# Fitting an Antibody to a Mixed Surface of Charge, Polarity and Grease

The target was a DUF6998 domain-containing protein from bacteria, and the binder was an antibody Fv, one heavy and one light variable domain. The site posed a mixed chemical problem. A loop and a strand offered several positive charges beside a histidine and some valines. A neighboring helix carried small apolar residues, then glutamines, a lysine and a glutamate. A good binder therefore had to pair charges, cover grease and satisfy polar groups, all within a short distance.

Every structure and every effect on binding described here was computed by a predictive model, not measured, and real binding may differ.

Target sequence: MKHIEQVPAKIREIYKIVSELEDMFGRHFTPDGHMVGSIGEVLAAYHYNLELLPASAERHDAVTKDGINVQIKATQARTIGLRSKPEHLIVLHLRKDGTNVEVFNGPGKLAWEQAGKLQKNGQRSIGVAKLSQIMEALNDKVKLPRKP

Starting binder, heavy and light chains: VH: DVQLQESGPSLVKPSQTLSLTCSVTGDTKTLLFWSWIRKFPGNRLEYMGYVFDSELIFYNPSLKSRISITRDTSKNQYYLDLNSVTTEDTATYYCANLLGEYWGQGTLVTVSA VL: DIVLTQSPATLSVTPGNSVSLSCRASQSVWNFFHWYQQKSHESPRLLIKYAKTLQSGIPSRFSGSGSGTDFTLSINSVETEDFGMYFCQQGNDDTLTFGGGTKLEIK

Structure prediction before any mutation:
């Protein structure tokens, strides 16, 4: 995928500009909505060597070279929402400097089974602390490899 | 190996702010949650809160707006500030990771006039 | 709020005998449930995580069972170093609530 190697630096540039604008004006410029989702998808594609699926794809955002379907969630909060059971789930916490931390990397069933009740928006919520507990119990062999 | 160590005053007067530091050494790459827990006289444990990485915070609602937890990654330290203390805040304070795989030694803080 | 109720509050046992400690949650915590030991003048120590998984370095005489709301810590053939406090904790939500503790003492 051309330009994939530039992704981490480009995301840091976005967050640097966001921080500067917030300092200048005292207003929130933090990415949200679909922009956060897209940032998470390209960061995960970089870190886990994924091929992004078309925006029309159902239930999953990407696929591995071995054909494993991956749903990608990016969060700046303590929770994420799931609409369906993913085959594999990647959850990234996006830091205010544009870097990220791996919260979850494993079979999506494990997160789906522990998510809360269906909310009005069609999602089931799960917190990063619970995801981290599930992640800690996982065998490293079920995790996708991650490059820094 | 990971080691945690609490430091701060052992005596605080009522209405003051209790301020503690947890110093962390060793390989912390897998530790994302940095917690404070206290043990009251009578052996009751209370989970006070955590900071996830350095930005996302949870505080026990029982402590309301009195608590602040912060982290300085450059110093490998994280901090507890508990405002407006009373004698009921007398406890042994521990720093720990989320599941308590690593604990500091604990520091007794007495709140007394 | 999730409340954990430990029973009994105190359990007296002769070394060599086996015991079971109970913890009940006010609502289901699934398997996000952990057991800790604290001896006099020591920090707490994680014994069992996720209801049943023995933490590395903990003797095999310790075991955990249960799910949902009812959990048990079992100690097979209690040794003198096992006396002290035992706490349960839930990890199902961010409050990470502890139980009130069970004191294990020599009979």
């Amino acid at each position: 995928m051309k330009h994939i190697e530039q992704v981490p630096a480009k995301i840091r540039e976005i967050y640097k500009i966001v921080s500067e604008l917030e300092d200048m004006f005292g207003r929130h410029f933090t990415p949200d909505g679909h922009m956060v989702g897209s940032i998470g998808e390209v960061l995960a594609a970089y870190h886990y060597n994924l091929e992004l699926l078309p925006a029309s794809a159902e239930r999953h955002d990407a696929v591995t070279k071995d054909g494993i379907n991956v749903q990608i969630k990016a969060t700046q909060a303590r929770t994420i929402g799931l609409r369906s059971k993913p085959e594999h789930l990647i959850v990234l916490h996006l830091r205010k400097d544009g870097t990220n931390v791996e919260v979850f990397n494993g079979p999506g069933k494990l997160a789906w089974e522990q998510a809360g009740k269906l909310q009005k928006n069609g999602q089931r919520s799960i917190g990063v602390a619970k995801l981290s507990q599930i992640m800690e119990a996982l065998n490293d062999k079920v995790k996708l490899p991650r490059k820094p | 190996d990971v080691q945690l160590q609490e430091s701060g005053p052992s005596l605080v007067k009522p209405s003051q702010t209790l301020s503690l530091t947890c110093s962390v050494t060793g390989d912390t790459k897998t530790l994302l949650f940095w917690s404070w827990i206290r043990k009251f006289p009578g052996n009751r444990l209370e989970y006070m809160g955590y900071v996830f990485d350095s930005e996302l915070i949870f505080y026990n609602p029982s402590l309301k707006s009195r608590i602040s937890i912060t982290r300085d990654t450059s110093k490998n330290q994280y901090y507890l500030d508990l405002n407006s203390v009373t004698t009921e805040d007398t406890a042994t304070y521990y720093c720990a990771n989320l599941l308590g795989e690593y604990w500091g030694q604990g520091t007794l803080v007495t709140v007394s006039a | 709020d999730i409340v954990l109720t430990q029973s009994p509050a105190t359990l007296s046992v002769t070394p060599g005998n086996s015991v079971s400690l109970s913890c009940r949650a006010s609502q289901s915590v699934w398997n996000f449930f952990h057991w800790y030991q604290q001896k006099s003048h020591e920090s707490p120590r994680l014994l069992i995580k996720y209801a049943k998984t023995l933490q590395s370095g903990i003797p095999s005489r310790f075991s955990g069972s249960g799910s949902g709301t009812d959990f048990t810590l079992s100690i097979n053939s209690v040794e003198t170093e096992d006396f002290g406090m035992y706490f349960c904790q839930q990890g199902n939500d961010d409050t990470l609530t502890f139980g009130g503790g069970t004191k294990l003492e020599i009979k």

Residues are numbered sequentially along each chain, so the numbers may differ from standard antibody schemes. Each candidate was built on the parent, the best design so far.

## The R78 loop and the neighboring strand

The first mutation was D94V, in the third CDR loop of the light chain. In the parent, light D94 formed a salt bridge with target R78. Valine is similar in size but has no charge. Modeling suggested that, upon D94V, the binder lost much of its affinity for the target, and the parent stayed in place. No reliable placement of V94 emerged, so its new contacts could not be read. A likely reason is that valine could not pair with the positive charge of R78.

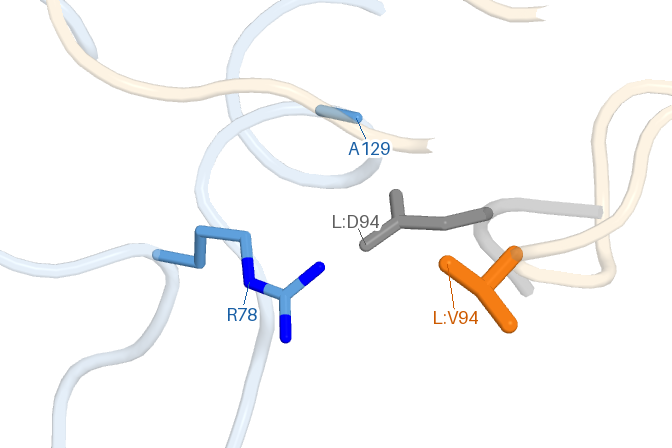
Light D94V near target R78 and A129, with the old side chain in gray, the new one in orange and the target residues in blue. Dashes in these pictures mark polar contacts in a single prediction; some don't hold up in repeat predictions, and the text doesn't count them.

The next candidate combined three heavy-chain mutations: L32W, D53Y and L99N. In the parent, L32 in the first CDR loop rested against target V101, D53 in the second formed a salt bridge with R95, and L99 in the third lay against Q133. Binding-wise, the L32W, D53Y and L99N variant was predicted to be severely impaired, so it was not carried forward. The model again gave no trustworthy position for the new side chains. Losing the negative charge opposite R95 may have contributed, but this candidate alone could not divide the blame among the three.

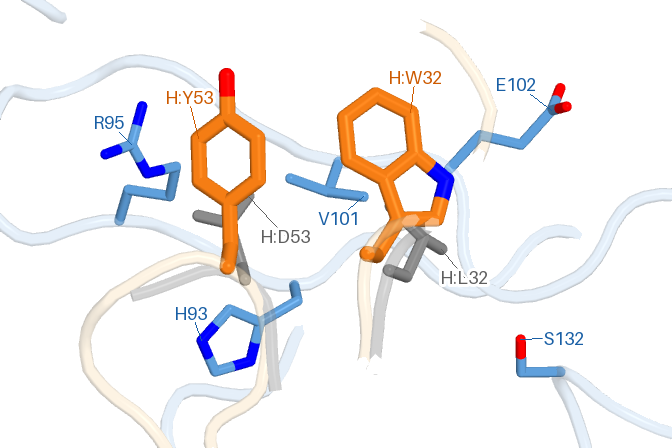
Heavy L32W and D53Y near target H93, R95, V101, E102 and S132.

Heavy L56, in the second CDR loop, sat in a patch made by target Q76, A77, R78 and H93. The mutation L56K replaced this apolar side chain with a long, positively charged one. The binder carrying L56K was predicted to underperform the parent by a wide margin, and the parent was kept. The modeled interface was too uncertain to assign contacts to K56. The probable difficulty was a positive charge brought close to R78, where leucine had offered only an apolar surface.

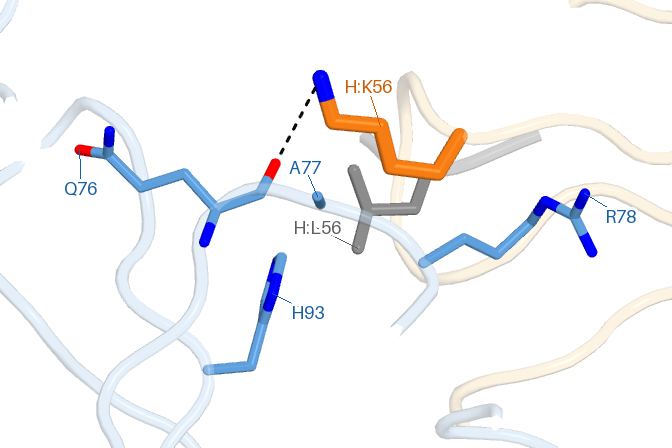
Heavy L56K near target Q76, A77, R78 and H93.

## The helix lysine and the charged edge of the strand

Light N92, in the third CDR loop, held target K130 with two hydrogen bonds, one from its backbone and one from its side chain. N92Q kept the same amide group on a longer side chain. Predicted binding affinity following N92Q turned out lower, and the parent was retained. Q92 still made both kinds of hydrogen bond to K130. The one recorded loss was distant: heavy E55 no longer lay against R95. The contacts therefore explained little, although the extra length may have fitted less well.

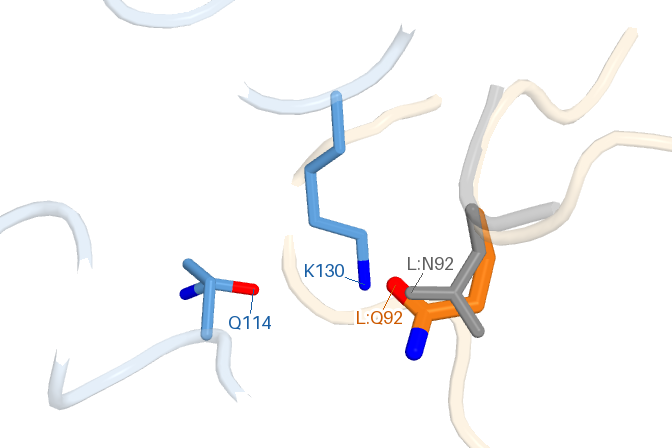
Light N92Q near target Q114 and K130.

D53Y then returned on its own in the heavy chain, again replacing the residue that formed a salt bridge with target R95. The predicted effect of D53Y on binding was strongly negative, and the parent did not change. This time the tyrosine was placed clearly, lying against R95 and V101. Contact had been gained but charge pairing lost, which suggests that R95 needed an acid more than an aromatic ring. D53Y was thus enough by itself to cause a large predicted loss, while the separate effects of L32W and L99N stayed unknown.

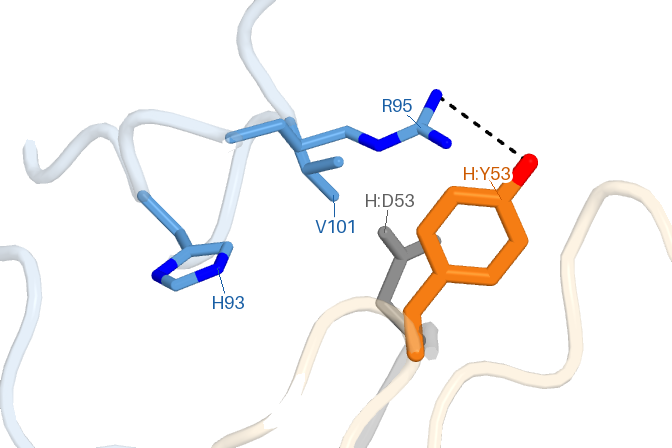
Heavy D53Y near target H93, R95 and V101.

Two residues along the same loop, heavy E55 formed side-chain hydrogen bonds to target H93 and to the backbone of K96, and also lay against R95 and K96. E55L removed both its charge and its hydrogen-bonding ability. With E55L in place, target binding was predicted to be diminished, so the parent stood. L55 only grazed H93, L94 and K96. Nearby, heavy Y50 and I57 lost contacts with R78, and L56 lost its contact with Q76. Leucine probably failed because it could not answer the polar and positive groups at this edge.

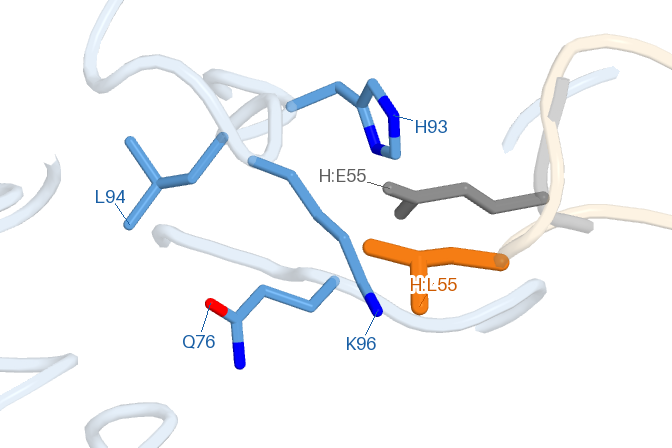
Heavy E55L near target Q76, H93, L94 and K96, with the old binder laid onto the new pose.

The next candidate carried three light-chain mutations: F33L, N92D and L96V. Neither F33 nor L96 had a steady contact with the target, whereas N92 had its two hydrogen bonds to K130. Modeling suggested that, upon these mutations, the binder lost affinity for the target, and the parent was kept. D92 now made only marginal contact with K130, and L33 and V96 still had no steady contact. Light F32 also came away from K130, while heavy Y50 and L56 lost contacts with R78 and Q76. An acid near a lysine might have been expected to help, so the contacts left the result partly unexplained, and no single mutation could be blamed.

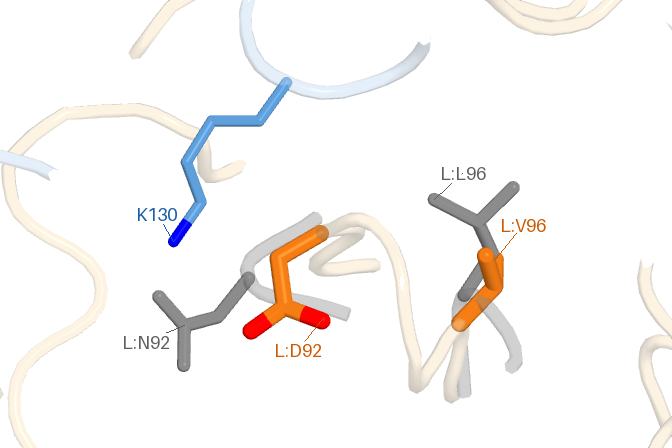
Light N92D and L96V near target K130.

## Q114 and the patch beside H93

Light W30, in the first CDR loop, lay against target Q114. W30S exchanged a large aromatic side chain for a small polar one. Binding-wise, the W30S variant was predicted to be improved, and it became the new parent. S30 formed a hydrogen bond to Q114. A small hydroxyl may simply have suited this polar glutamine better than a broad aromatic surface did.

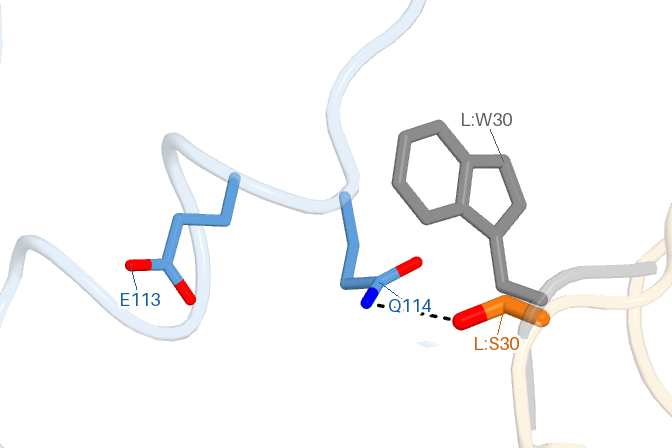
Light W30S near target E113 and Q114.

Attention returned to heavy L56, which in the new parent touched target A77, R78 and H93. L56Y introduced a larger, aromatic side chain with a hydroxyl. The binder carrying L56Y was predicted to underperform the parent by a wide margin and was not carried forward. Y56 in fact touched more of the target, reaching Q76, A77, R78 and H93 and hydrogen bonding to the backbone of Q76 and A77. Elsewhere, heavy Y50 lost its contact with R78, heavy E55 its contact with R95, and light K49 its salt bridge with E136. The larger side chain may have gained its own contacts at the expense of its neighbors.

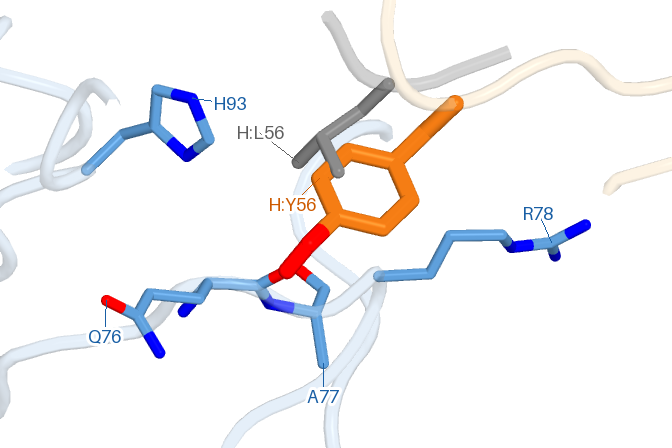
Heavy L56Y near target Q76, A77, R78 and H93.

L56H tested a smaller polar ring at the same position, against the same A77, R78 and H93 contacts. Predicted binding affinity following L56H turned out much lower, and the parent remained. H56 hydrogen bonded to the backbone of Q76 and touched A77 and R78, but no longer H93. Heavy Y50 gained a hydrogen bond to R78 and D53 a contact with H93, while Y50 lost A129 and E55 lost both H93 and R95. As with lysine and tyrosine, added polarity did not make up for the lost leucine, which suggests that this patch suited a compact apolar side chain.

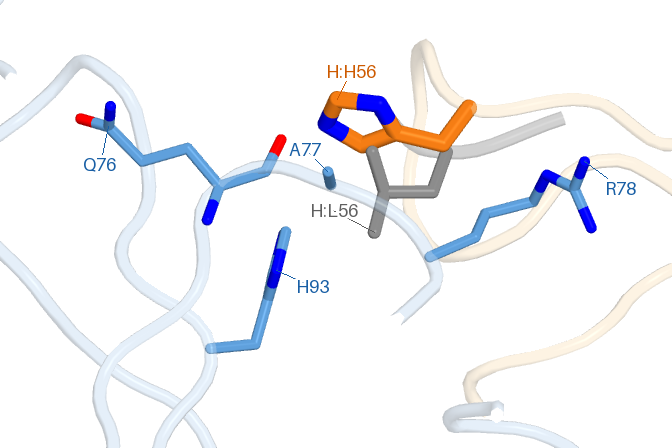
Heavy L56H near target Q76, A77, R78 and H93.

## The heavy-chain center, from strand to helix

Three heavy-chain mutations came next: L31D, E55D and L99M. L31 had no steady contact with the target. E55 hydrogen bonded to H93 and to the backbone of K96 and lay against R95 and K96, while L99 lay against E136. The predicted effect of the three together on binding was positive, and all three entered the parent. D55 kept the hydrogen bond to H93 but lost the other contacts of E55, M99 now lay against Q133, and D31 still touched nothing steadily. The gain could not be assigned to any one mutation, but the shorter acid at position 55 at least preserved the bond to H93.

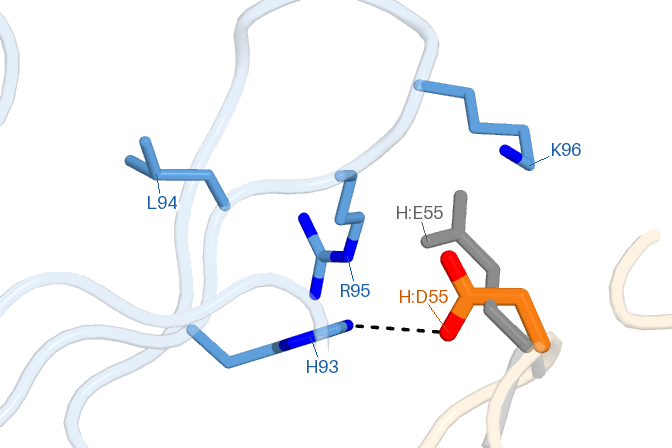
Heavy E55D near target H93, L94, R95 and K96.

Heavy F33, in the first CDR loop, covered target V128, A129 and S132 on the helix. F33G removed the side chain altogether. With F33G in place, target binding was predicted to be greatly diminished, and the parent was kept. G33 had no steady contact. Heavy S54 gained a hydrogen bond to H93, but L32 lost V101, F52 lost V103, and D53 lost its packing against R95. The likely reason is that glycine left the apolar V128 and A129 uncovered.

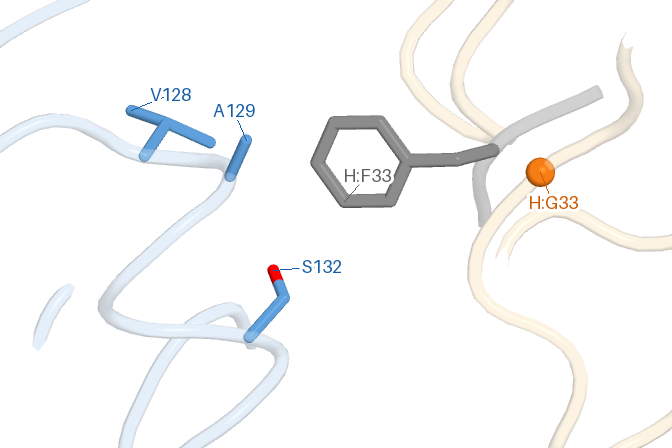
Heavy F33G near target V128, A129 and S132.

Heavy Y50, in the second CDR loop, touched both R78 and A129. Y50E offered an acid to the arginine instead. Modeling suggested that, upon Y50E, the binder lost a great deal of affinity for the target, so the parent was unchanged. E50 did form a salt bridge with R78, but contact with A129 was gone. On the light chain, H34 lost its hydrogen bond to Q133, and Y50 lost its contacts with Q133 and A137. The new charge pair apparently did not repay the loss of an aromatic surface that had served both R78 and A129.

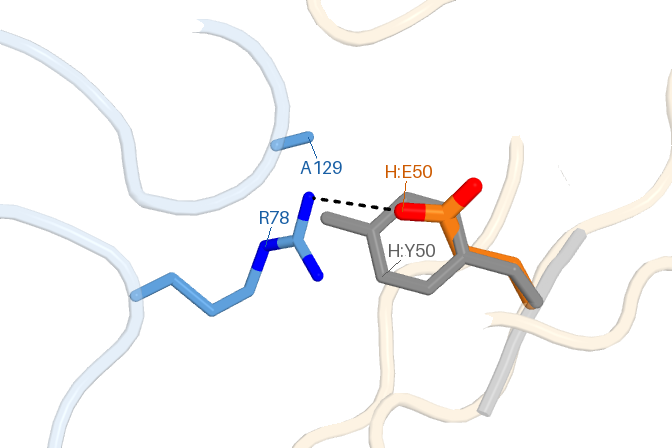
Heavy Y50E near target R78 and A129.

Another candidate joined heavy I57D and L98W with light D94E. I57 had only skimmed R78, L98 had only brushed A129 and Q133, and light D94 held its salt bridge with R78. Binding-wise, the I57D, L98W and D94E variant was predicted to be impaired, and the parent stayed. W98 now lay firmly against A129 and Q133, E94 kept the salt bridge, and D57 still made only slight contact. Yet heavy Y50 lost A129, M99 lost Q133, and light H34 lost its hydrogen bond to Q133. The bulky tryptophan may have displaced its neighbors, but the three effects could not be separated.

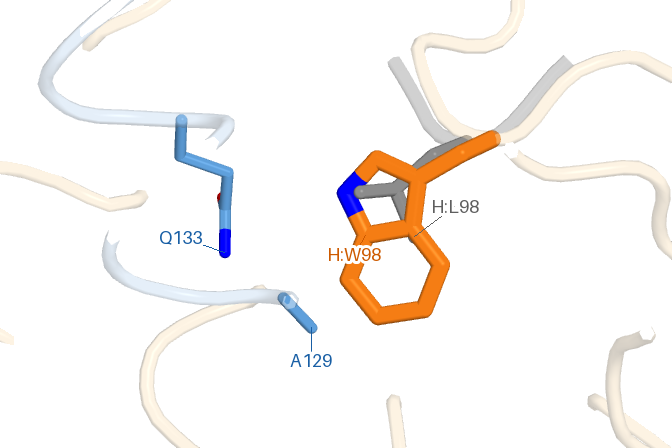
Heavy L98W near target A129 and Q133.

## The light chain over Q133

Light G91, in the third CDR loop, reached target Q133 through a hydrogen bond from its backbone. G91S added a small hydroxyl side chain. The binder carrying G91S was predicted to outperform the parent in binding the target, and it became the new parent. S91 kept the backbone hydrogen bond and added one from its side chain, also to Q133. Heavy M99 gained contact with E136, while light H34 lost its hydrogen bond to Q133. The extra polar contact with a polar glutamine plausibly helped.

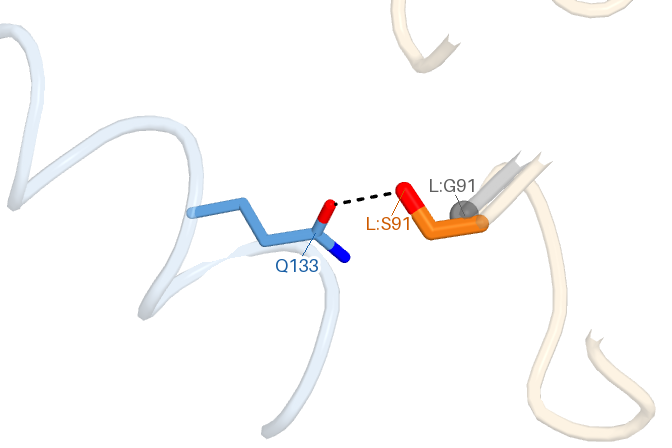
Light G91S near target Q133.

That last parent was the best design overall, and it was predicted to bind far better than the starting one. It carried heavy L31D, E55D and L99M with light W30S and G91S.

Final binder, heavy and light chains: VH: DVQLQESGPSLVKPSQTLSLTCSVTGDTKTDLFWSWIRKFPGNRLEYMGYVFDSDLIFYNPSLKSRISITRDTSKNQYYLDLNSVTTEDTATYYCANLMGEYWGQGTLVTVSA VL: DIVLTQSPATLSVTPGNSVSLSCRASQSVSNFFHWYQQKSHESPRLLIKYAKTLQSGIPSRFSGSGSGTDFTLSINSVETEDFGMYFCQQSNDDTLTFGGGTKLEIK

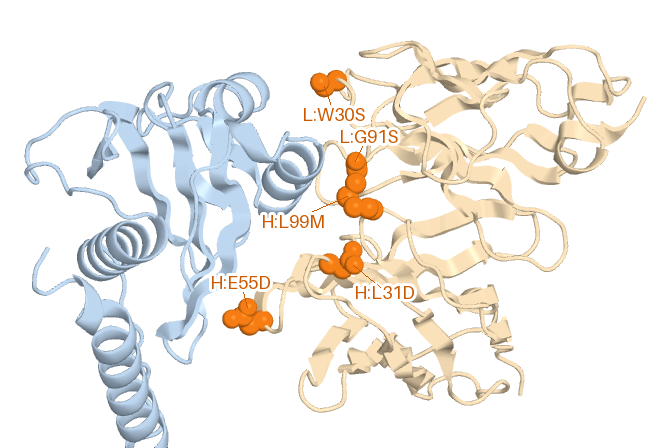
The whole final complex, with the target in pale blue, the binder in pale orange and the side chains that differ from the start as orange spheres.

## What this target wants from a binder

The predictions favored acids facing the positive loop and strand. Light D94 paired with R78, and heavy D53 with R95; valine at the first and tyrosine at the second each brought a large predicted loss. Glutamate at light 94 kept the salt bridge, but was tried only within a losing group. Heavy 55 favored an acid that could hydrogen bond to H93. Leucine did worse there, while aspartate appeared in a successful group whose credit stayed shared.

Between these charges, the predictions favored keeping the apolar and aromatic surface: leucine at heavy 56, phenylalanine at heavy 33 and tyrosine at heavy 50. Lysine, tyrosine and histidine all failed at 56, glycine at 33 and glutamate at 50. New polar or charged contacts at 50 and 56 did not compensate.

Over the polar parts of the helix, small and well-matched groups did best. Serine was favored at light 30 beside Q114 and at light 91 beside Q133, and asparagine at light 92 beside K130. Methionine at heavy 99 was compatible with a better design, though its own effect was never isolated. The main things to avoid were uncharged replacements for the acids at light 94 and heavy 53, loss of apolar cover over V128 and A129, and larger side chains whose new contacts came at their neighbors' expense.